The target is MraZ from Novosphingobium, the transcriptional repressor of the division and cell wall gene cluster; the sequence may be one domain of it: MQYWGQGFSPRGEKNRFVLPSDFRADVRTASSGQRILCLDKHPRLPAMVGFGADRPRYFHLEMEEEKTRCKDEGEVFSRELFMAQLSGFRRANFDESGRFVLPSYLSDMIAVDGGLYFHGGGNYFTIWPPEVLFAMPSGWDTIKASCRAKMAETTAKDRRK

The binder is a minibinder of 63 residues, and the first baseline was this starting design: SERDRRIERIFRRSSPSRILIEHLKRAGREDPAAVDALLDEVEGGESAREVRLAAVRFLAARN

The predicted pose of the binder on its target:
Amino acid sequence: MQYWGQGFSPRGEKNRFVLPSDFRADVRTASSGQRILCLDKHPRLPAMVGFGADRPRYFHLEMEEEKTRCKDEGEVFSRELFMAQLSGFRRANFDESGRFVLPSYLSDMIAVDGGLYFHGGGNYFTIWPPEVLFAMPSGWDTIKASCRAKMAETTAKDRRK
Amino acid sequence: SERDRRIERIFRRSSPSRILIEHLKRAGREDPAAVDALLDEVEGGESAREVRLAAVRFLAARN
Repeated sequence: MQYWGQGFSPRGEKNRFVLPSDFRADVRTASSGQRILCLDKHPRLPAMVGFGADRPRYFHLEMEEEKTRCKDEGEVFSRELFMAQLSGFRRANFDESGRFVLPSYLSDMIAVDGGLYFHGGGNYFTIWPPEVLFAMPSGWDTIKASCRAKMAETTAKDRRK
Repeated sequence: SERDRRIERIFRRSSPSRILIEHLKRAGREDPAAVDALLDEVEGGESAREVRLAAVRFLAARN
């Protein structure tokens, strides 16, 4: 599955969030029609990743890409470590409106505060506390601007309620 | 530098991201007094999470 789109979810009671509409159908299709969202810590970014349950079928391709990167950069590649890292994801059920509970392990690890920003563009989407994203270096400024726009859209919707 | 080593020591166990540590080191070269004040504020803190959050808020405010 290839993901696209953006969205913002305020933090709800009991660590509840809403999977943005841009991702719901694709995650469900990737999860064999079930409303299952897979969540993990990004290996290098101070963010989470989200994906559907089909992504493990492609881990062998991701492994070959990582092997090539390690070779090109002069790093040691370990198949066992790479597979252990990729297999550490958690599954969360979401409802028809996209509501799910974020495991406290993940919310503590990435320091979730007032909400989550979801950003598509690949085999998985990234999930950021906005303040953490705003702390990233200037190479991330386009993505920071998208986050601000989505948060502003949510504030405008709240004012109409 | 001594500041860079201090940054590594304070955030070694509290930051899951090398990118944020390197950003903080860059900020220390641009504004040493501000980063020293941050490090003074968080040094000896009991919560690794709160120490990391202080650094995140510091960097976010500079953007």

Every structure and every effect on binding described here was computed, not observed in an experiment.

The modelled site on the target combined a greasy surface with scattered charge. L45 and P46 in one loop, V132, F134 and A135 in a helix, and M136 and P137 just after it offered nonpolar contacts. D108, D113 and E131 supplied negative charge, and K144 and R148 positive charge. The starting binder met this site mainly with two helices. From helix 2 and the loop before it, S17, I19, L20 and H23 reached P46 and the A135 to P137 stretch. From helix 4, V56, L59 and A60 packed against the target's 131 to 135 helix, R57 paired with E131, and R49 and R52 hydrogen-bonded to target backbone. N63, at the C-terminal end, did the same at F134.

## Round 1: A27V

This mutation enlarged a small nonpolar residue in the binder's helix 2. A27 had no steady contact with the target. The A27V variant's predicted affinity for the target increased by a large margin, and it became the baseline. V27 did not touch the target either, but the binder's L20 now also packed on M136. Perhaps the bulkier side chain steadied the binder itself; the contacts alone do not settle it.

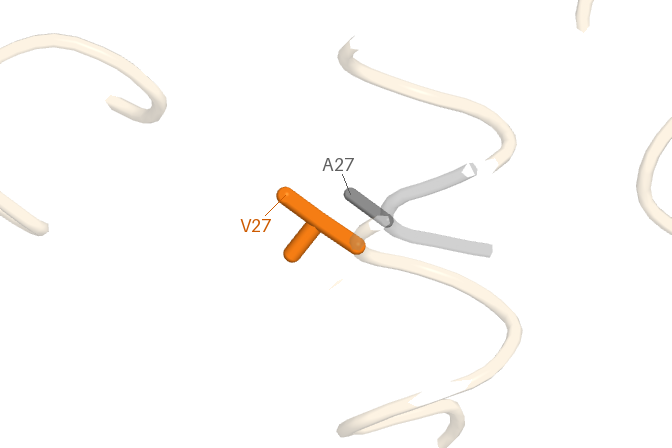
A27V, with the old side chain in gray and the new one in orange; no target residue (blue elsewhere) is close enough to be drawn. Each close-up shows one of several predicted models, with close polar atoms joined by dashes; the text counts only contacts that most of the models share.

## Round 2: R49L

R49, in helix 4, hydrogen-bonded through its side chain to the backbone of D108. The mutation put a nonpolar leucine there. Binding was predicted to be far down against the baseline, which stayed in place. The model gave no reliable placement for L49, so there were no new contacts to read. Leucine's side chain cannot form that hydrogen bond or offer a positive charge near D108, which probably mattered.

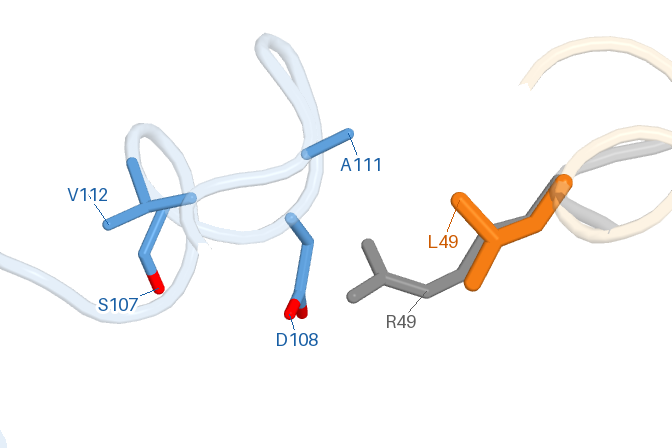
R49L laid onto the earlier design's pose, with target residues S107, D108, A111 and V112.

## Round 3: S17L/L20W

Two mutations arrived together. S17, in the loop before helix 2, packed on P46; L20, in helix 2, packed on P46, A135 and M136. Both became larger. The variant's grip on the target was predicted to be much looser than before, and the baseline was kept. Neither new residue could be placed with confidence. Added bulk may have crowded the surface around P46, but the pair does not show which mutation was responsible.

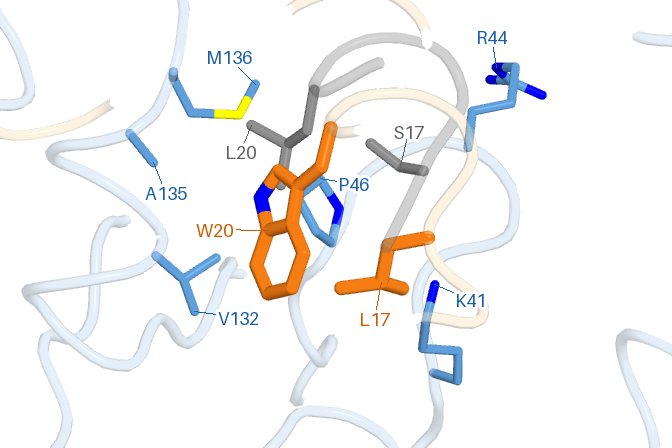
S17L/L20W beside target residues K41, R44, P46, V132, A135 and M136.

## Round 4: L20M/V56N

L20 was changed again, this time to methionine, while V56 in helix 4 became asparagine. V56 had packed on E131 and V132. The model marked this variant as strongly affinity-lowering, so the baseline did not move. It offered no trustworthy pose for either residue. Asparagine is polar and a poor substitute for valine against V132, a likely part of the loss, though the share due to L20M is unknown.

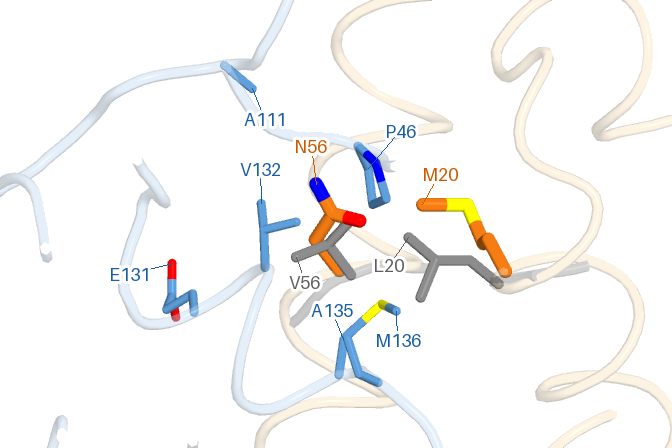
L20M/V56N laid onto the earlier design's pose, with target residues P46, A111, E131, V132, A135 and M136.

## Round 5: I19K/L53K

Here two nonpolar residues became lysines. I19, in helix 2, packed on M136 and P137; L53, in helix 4, packed on A111. Relative to the baseline, I19K/L53K was predicted to disfavor complex formation strongly, and it was not carried forward. The new lysines had no dependable position in the model. Burying positive charge against nonpolar neighbors is costly, which fits the result without separating the two mutations.

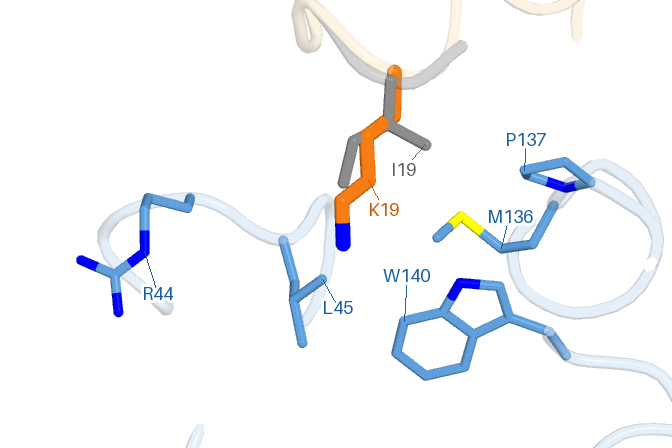
I19K laid onto the earlier design's pose, with target residues R44, L45, M136, P137 and W140.

## Round 6: A60L

A60, in helix 4, sat against E131, F134 and A135. Leucine kept the position nonpolar but made it larger. With A60L in place, the target was predicted to be engaged far worse than by the baseline, which remained. No confident arrangement emerged for L60. Since greasiness was preserved, size is the likelier problem: there may be no room for more than a small side chain.

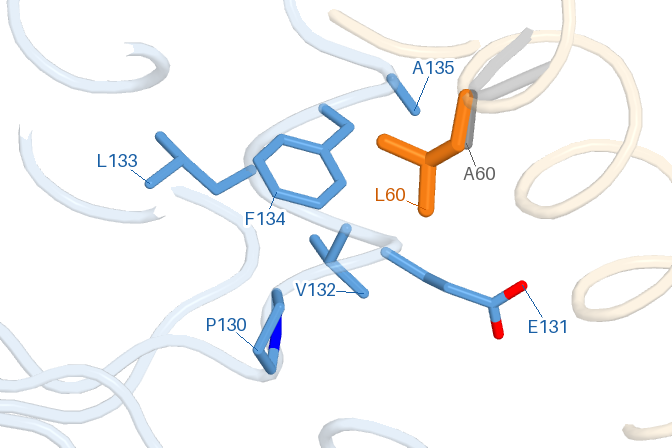
A60L laid onto the earlier design's pose, with target residues P130, E131, V132, L133, F134 and A135.

## Round 7: L53S/A60E

L53, which packed on A111, became serine, and A60, which packed on E131, F134 and A135, became glutamate. The variant's predicted affinity decreased sharply, leaving the baseline unchanged. The model could not settle either side chain at the interface. Glutamate would bring a negative charge close to the target's own E131, a plausible source of repulsion, but the loss of L53 may have contributed too.

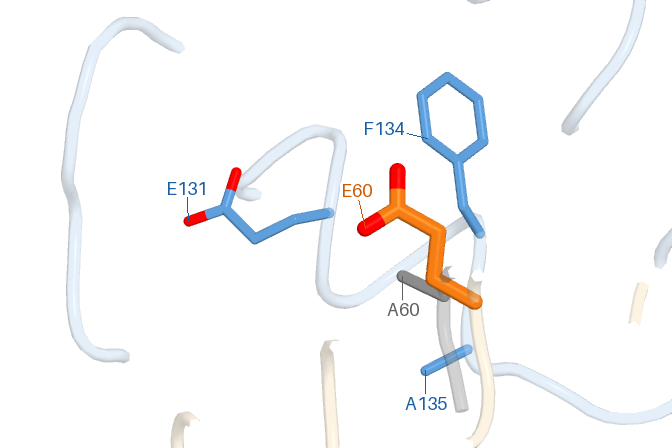
A60E beside target residues E131, F134 and A135.

## Round 8: S14N/N63L

S14, near the end of helix 1, had no steady target contact. N63 hydrogen-bonded through its side chain to the backbone of F134, and also to K144. Binding was predicted to fall far below the baseline, so the pair was dropped. Neither replacement had a reliable modelled position. Leucine cannot make N63's side-chain hydrogen bonds, a likely reason, although S14N cannot be excluded.

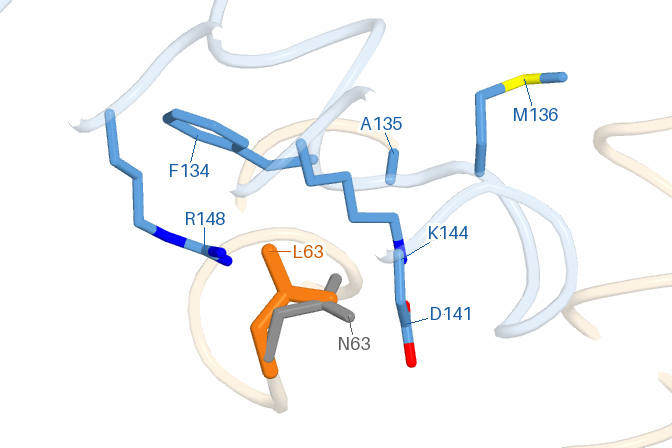
N63L laid onto the earlier design's pose, with target residues F134, A135, M136, D141, K144 and R148.

## Round 9: H23F

H23, in helix 2, did two jobs: its side chain hydrogen-bonded to the backbone of A135 and packed on P137. Phenylalanine is also aromatic but has no hydrogen-bonding group. The modelled grip on the target became much looser than before, and the baseline stood. F23 had no well-defined pose. An aromatic ring alone was apparently not enough; the missing polar group is the simplest explanation.

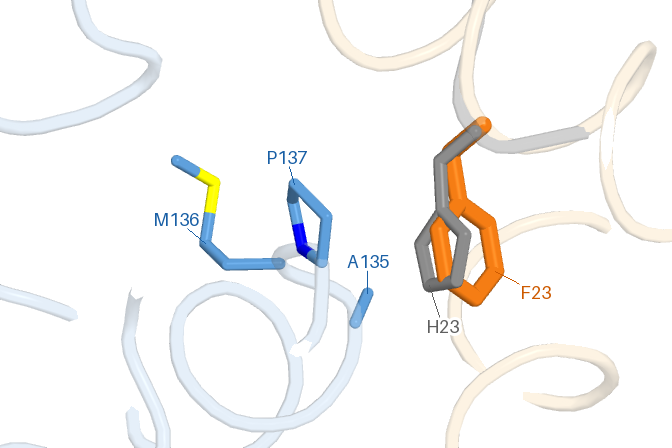
H23F laid onto the earlier design's pose, with target residues A135, M136 and P137.

## Round 10: L53R

L53 now changed alone, from a nonpolar residue packed on A111 to a long, positively charged one. The model classed L53R as strongly affinity-lowering, and the baseline was retained. This time the new contacts were readable: R53 made only marginal contact with A111 and V112, and the binder's R57 lost its salt bridge with E131. A charged side chain probably fits this nonpolar spot poorly.

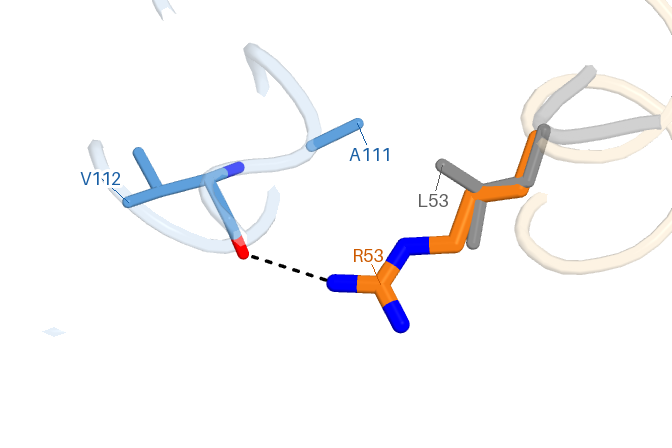
L53R beside target residues A111 and V112.

## Round 11: I19V/R57S

I19, packed on M136 and P137, was trimmed to valine. R57, in helix 4, held salt bridges with D113 and E131 and became serine. The double mutation was predicted to disfavor complex formation strongly relative to the baseline, which was left as it was. Neither residue was placed confidently. Serine has no charge with which to pair with those acids, so losing R57 likely hurt; the cost of I19V remains unclear.

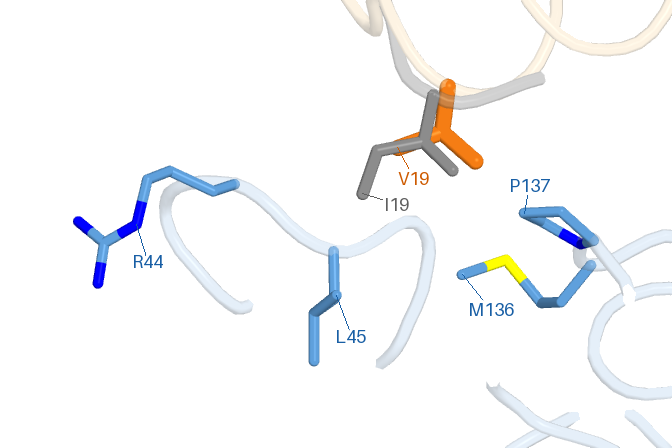
I19V laid onto the earlier design's pose, with target residues R44, L45, M136 and P137.

## Round 12: S14A/P16L

Both positions, at the end of helix 1 and in the loop after it, lacked steady target contacts. S14 became alanine and P16 became leucine. With both in place, the target was predicted to be engaged better than by the baseline, and the variant replaced it. The new residues still did not touch the target, though I19 gained a contact with L45. Any benefit was probably indirect, and the pair cannot be untangled.

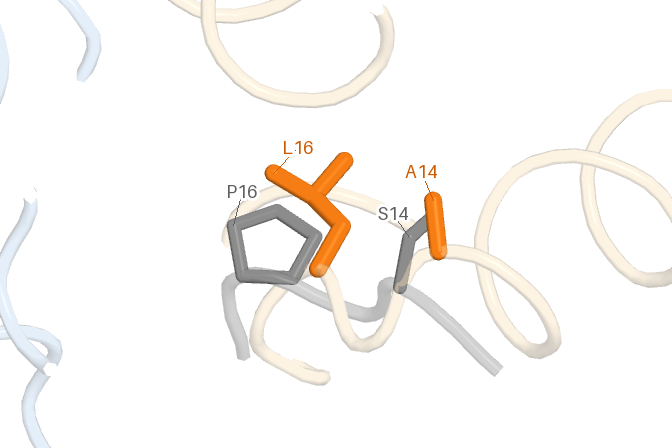
S14A/P16L, with no target residue close enough to be drawn.

## Round 13: H23E/G45S

H23 was changed again, now to glutamate, alongside G45S at a loop position with no steady target contact. The variant's predicted affinity was maintained at about the same level, so the baseline was not replaced. E23 still packed on P137 but lost the hydrogen bond to the backbone of A135. Glutamate, unlike phenylalanine, is polar, which may be why it was tolerated, unless G45S compensated.

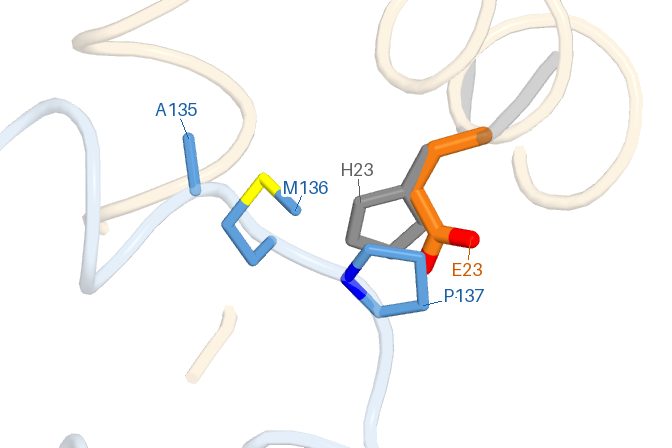
H23E beside target residues A135, M136 and P137.

## Round 14: S17A/R52M

S17 packed on P46, and R52, in helix 4, made only a marginal contact with D108. They became alanine and methionine. Binding was predicted to be up against the baseline, and this variant took its place. A17 kept the P46 contact, while M52 only grazed A111. Elsewhere, R49 regained its hydrogen bond to the backbone of D108 and L53 its packing on A111; I19 lost L45, and R57 lost E131. Small, nonpolar alanine suits P46, but the gain belongs to the pair.

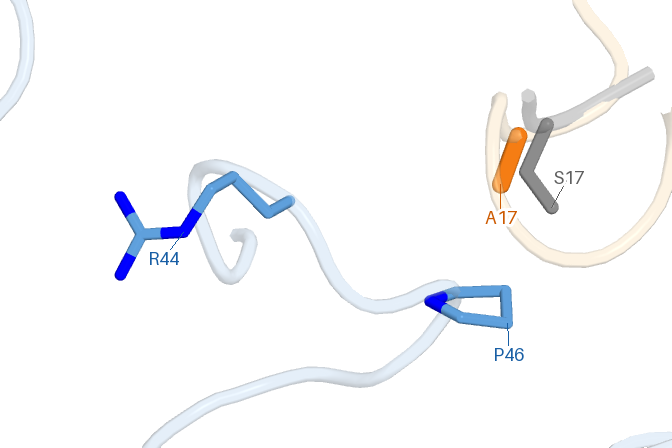
S17A beside target residues R44 and P46.

## Round 15: S15G/A48P

S15, in the loop after helix 1, and A48, in helix 4, had no steady target contact. The model predicted a grip no tighter or looser than before, and the baseline was kept. G15 and P48 did not reach the target either. Proline often disturbs helices, yet no penalty appeared here, and the contacts do not explain why.

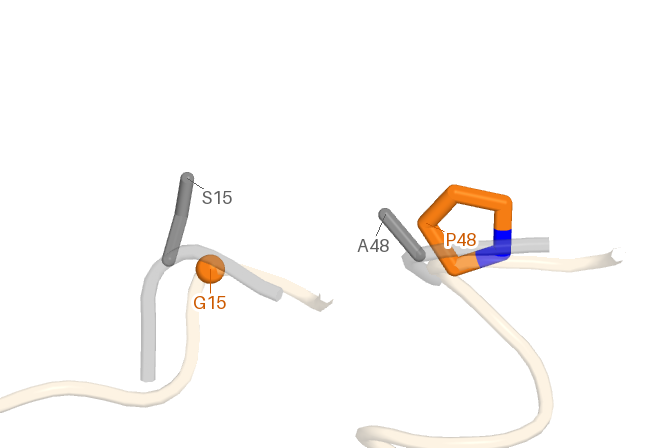
S15G/A48P, with no target residue close enough to be drawn.

## Round 16: E2R

E2, near the start of helix 1, had no steady target contact. Arginine reversed its charge. The E2R variant was predicted to be affinity-preserving, and the baseline remained. R2 made no steady contact, so the charge change probably occurred too far from the target to matter.

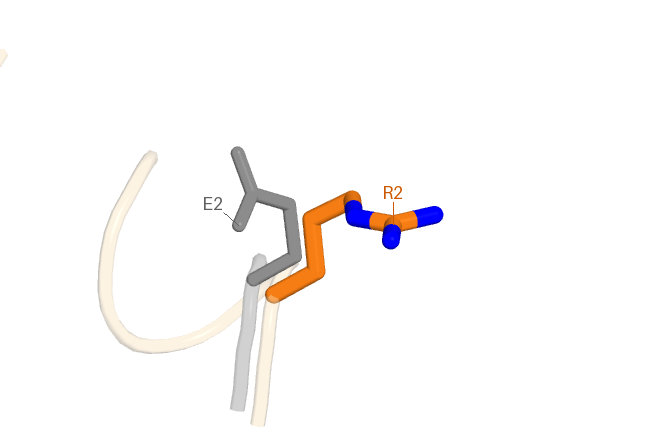
E2R, with no target residue close enough to be drawn.

## The final design and its lessons

The best design overall was the one from round 14, carrying A27V, S14A/P16L and S17A/R52M, with predicted binding far better than the start: SERDRRIERIFRRASLARILIEHLKRVGREDPAAVDALLDEVEGGESAREVMLAAVRFLAARN

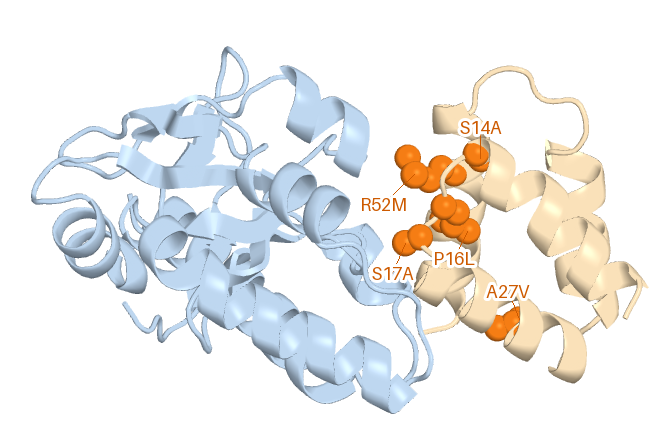
The whole final complex, with the target in pale blue, the binder in pale orange and the side chains that differ from the start as orange spheres.

The predictions favor a binder that covers the nonpolar surface from P46 to P137 with fitted, uncharged side chains. L53 should stay nonpolar: arginine alone was costly there, and lysine and serine failed in pairs. Position 60 needs something small, since leucine alone was too much. I19, L20 and V56 are best left as they are, though their replacements were tested only in combination. At position 17, alanine was accepted and leucine was not, again in pairs.

Polar contacts matter at the edges. R49 should be kept, as should R57 near D113 and E131 and N63 near F134 and K144, with less certainty for the last two because their losses came in pairs. Position 23 appears to want a polar side chain that can also rest on P137: histidine served, glutamate was tolerated alongside G45S, and phenylalanine was not.

Finally, residues away from the interface can still count. A27V brought a large predicted gain without touching the target, while other distant changes did nothing. What to avoid is clearer: charge against the nonpolar patch, excess bulk at position 60, and the loss of R49's hydrogen bond.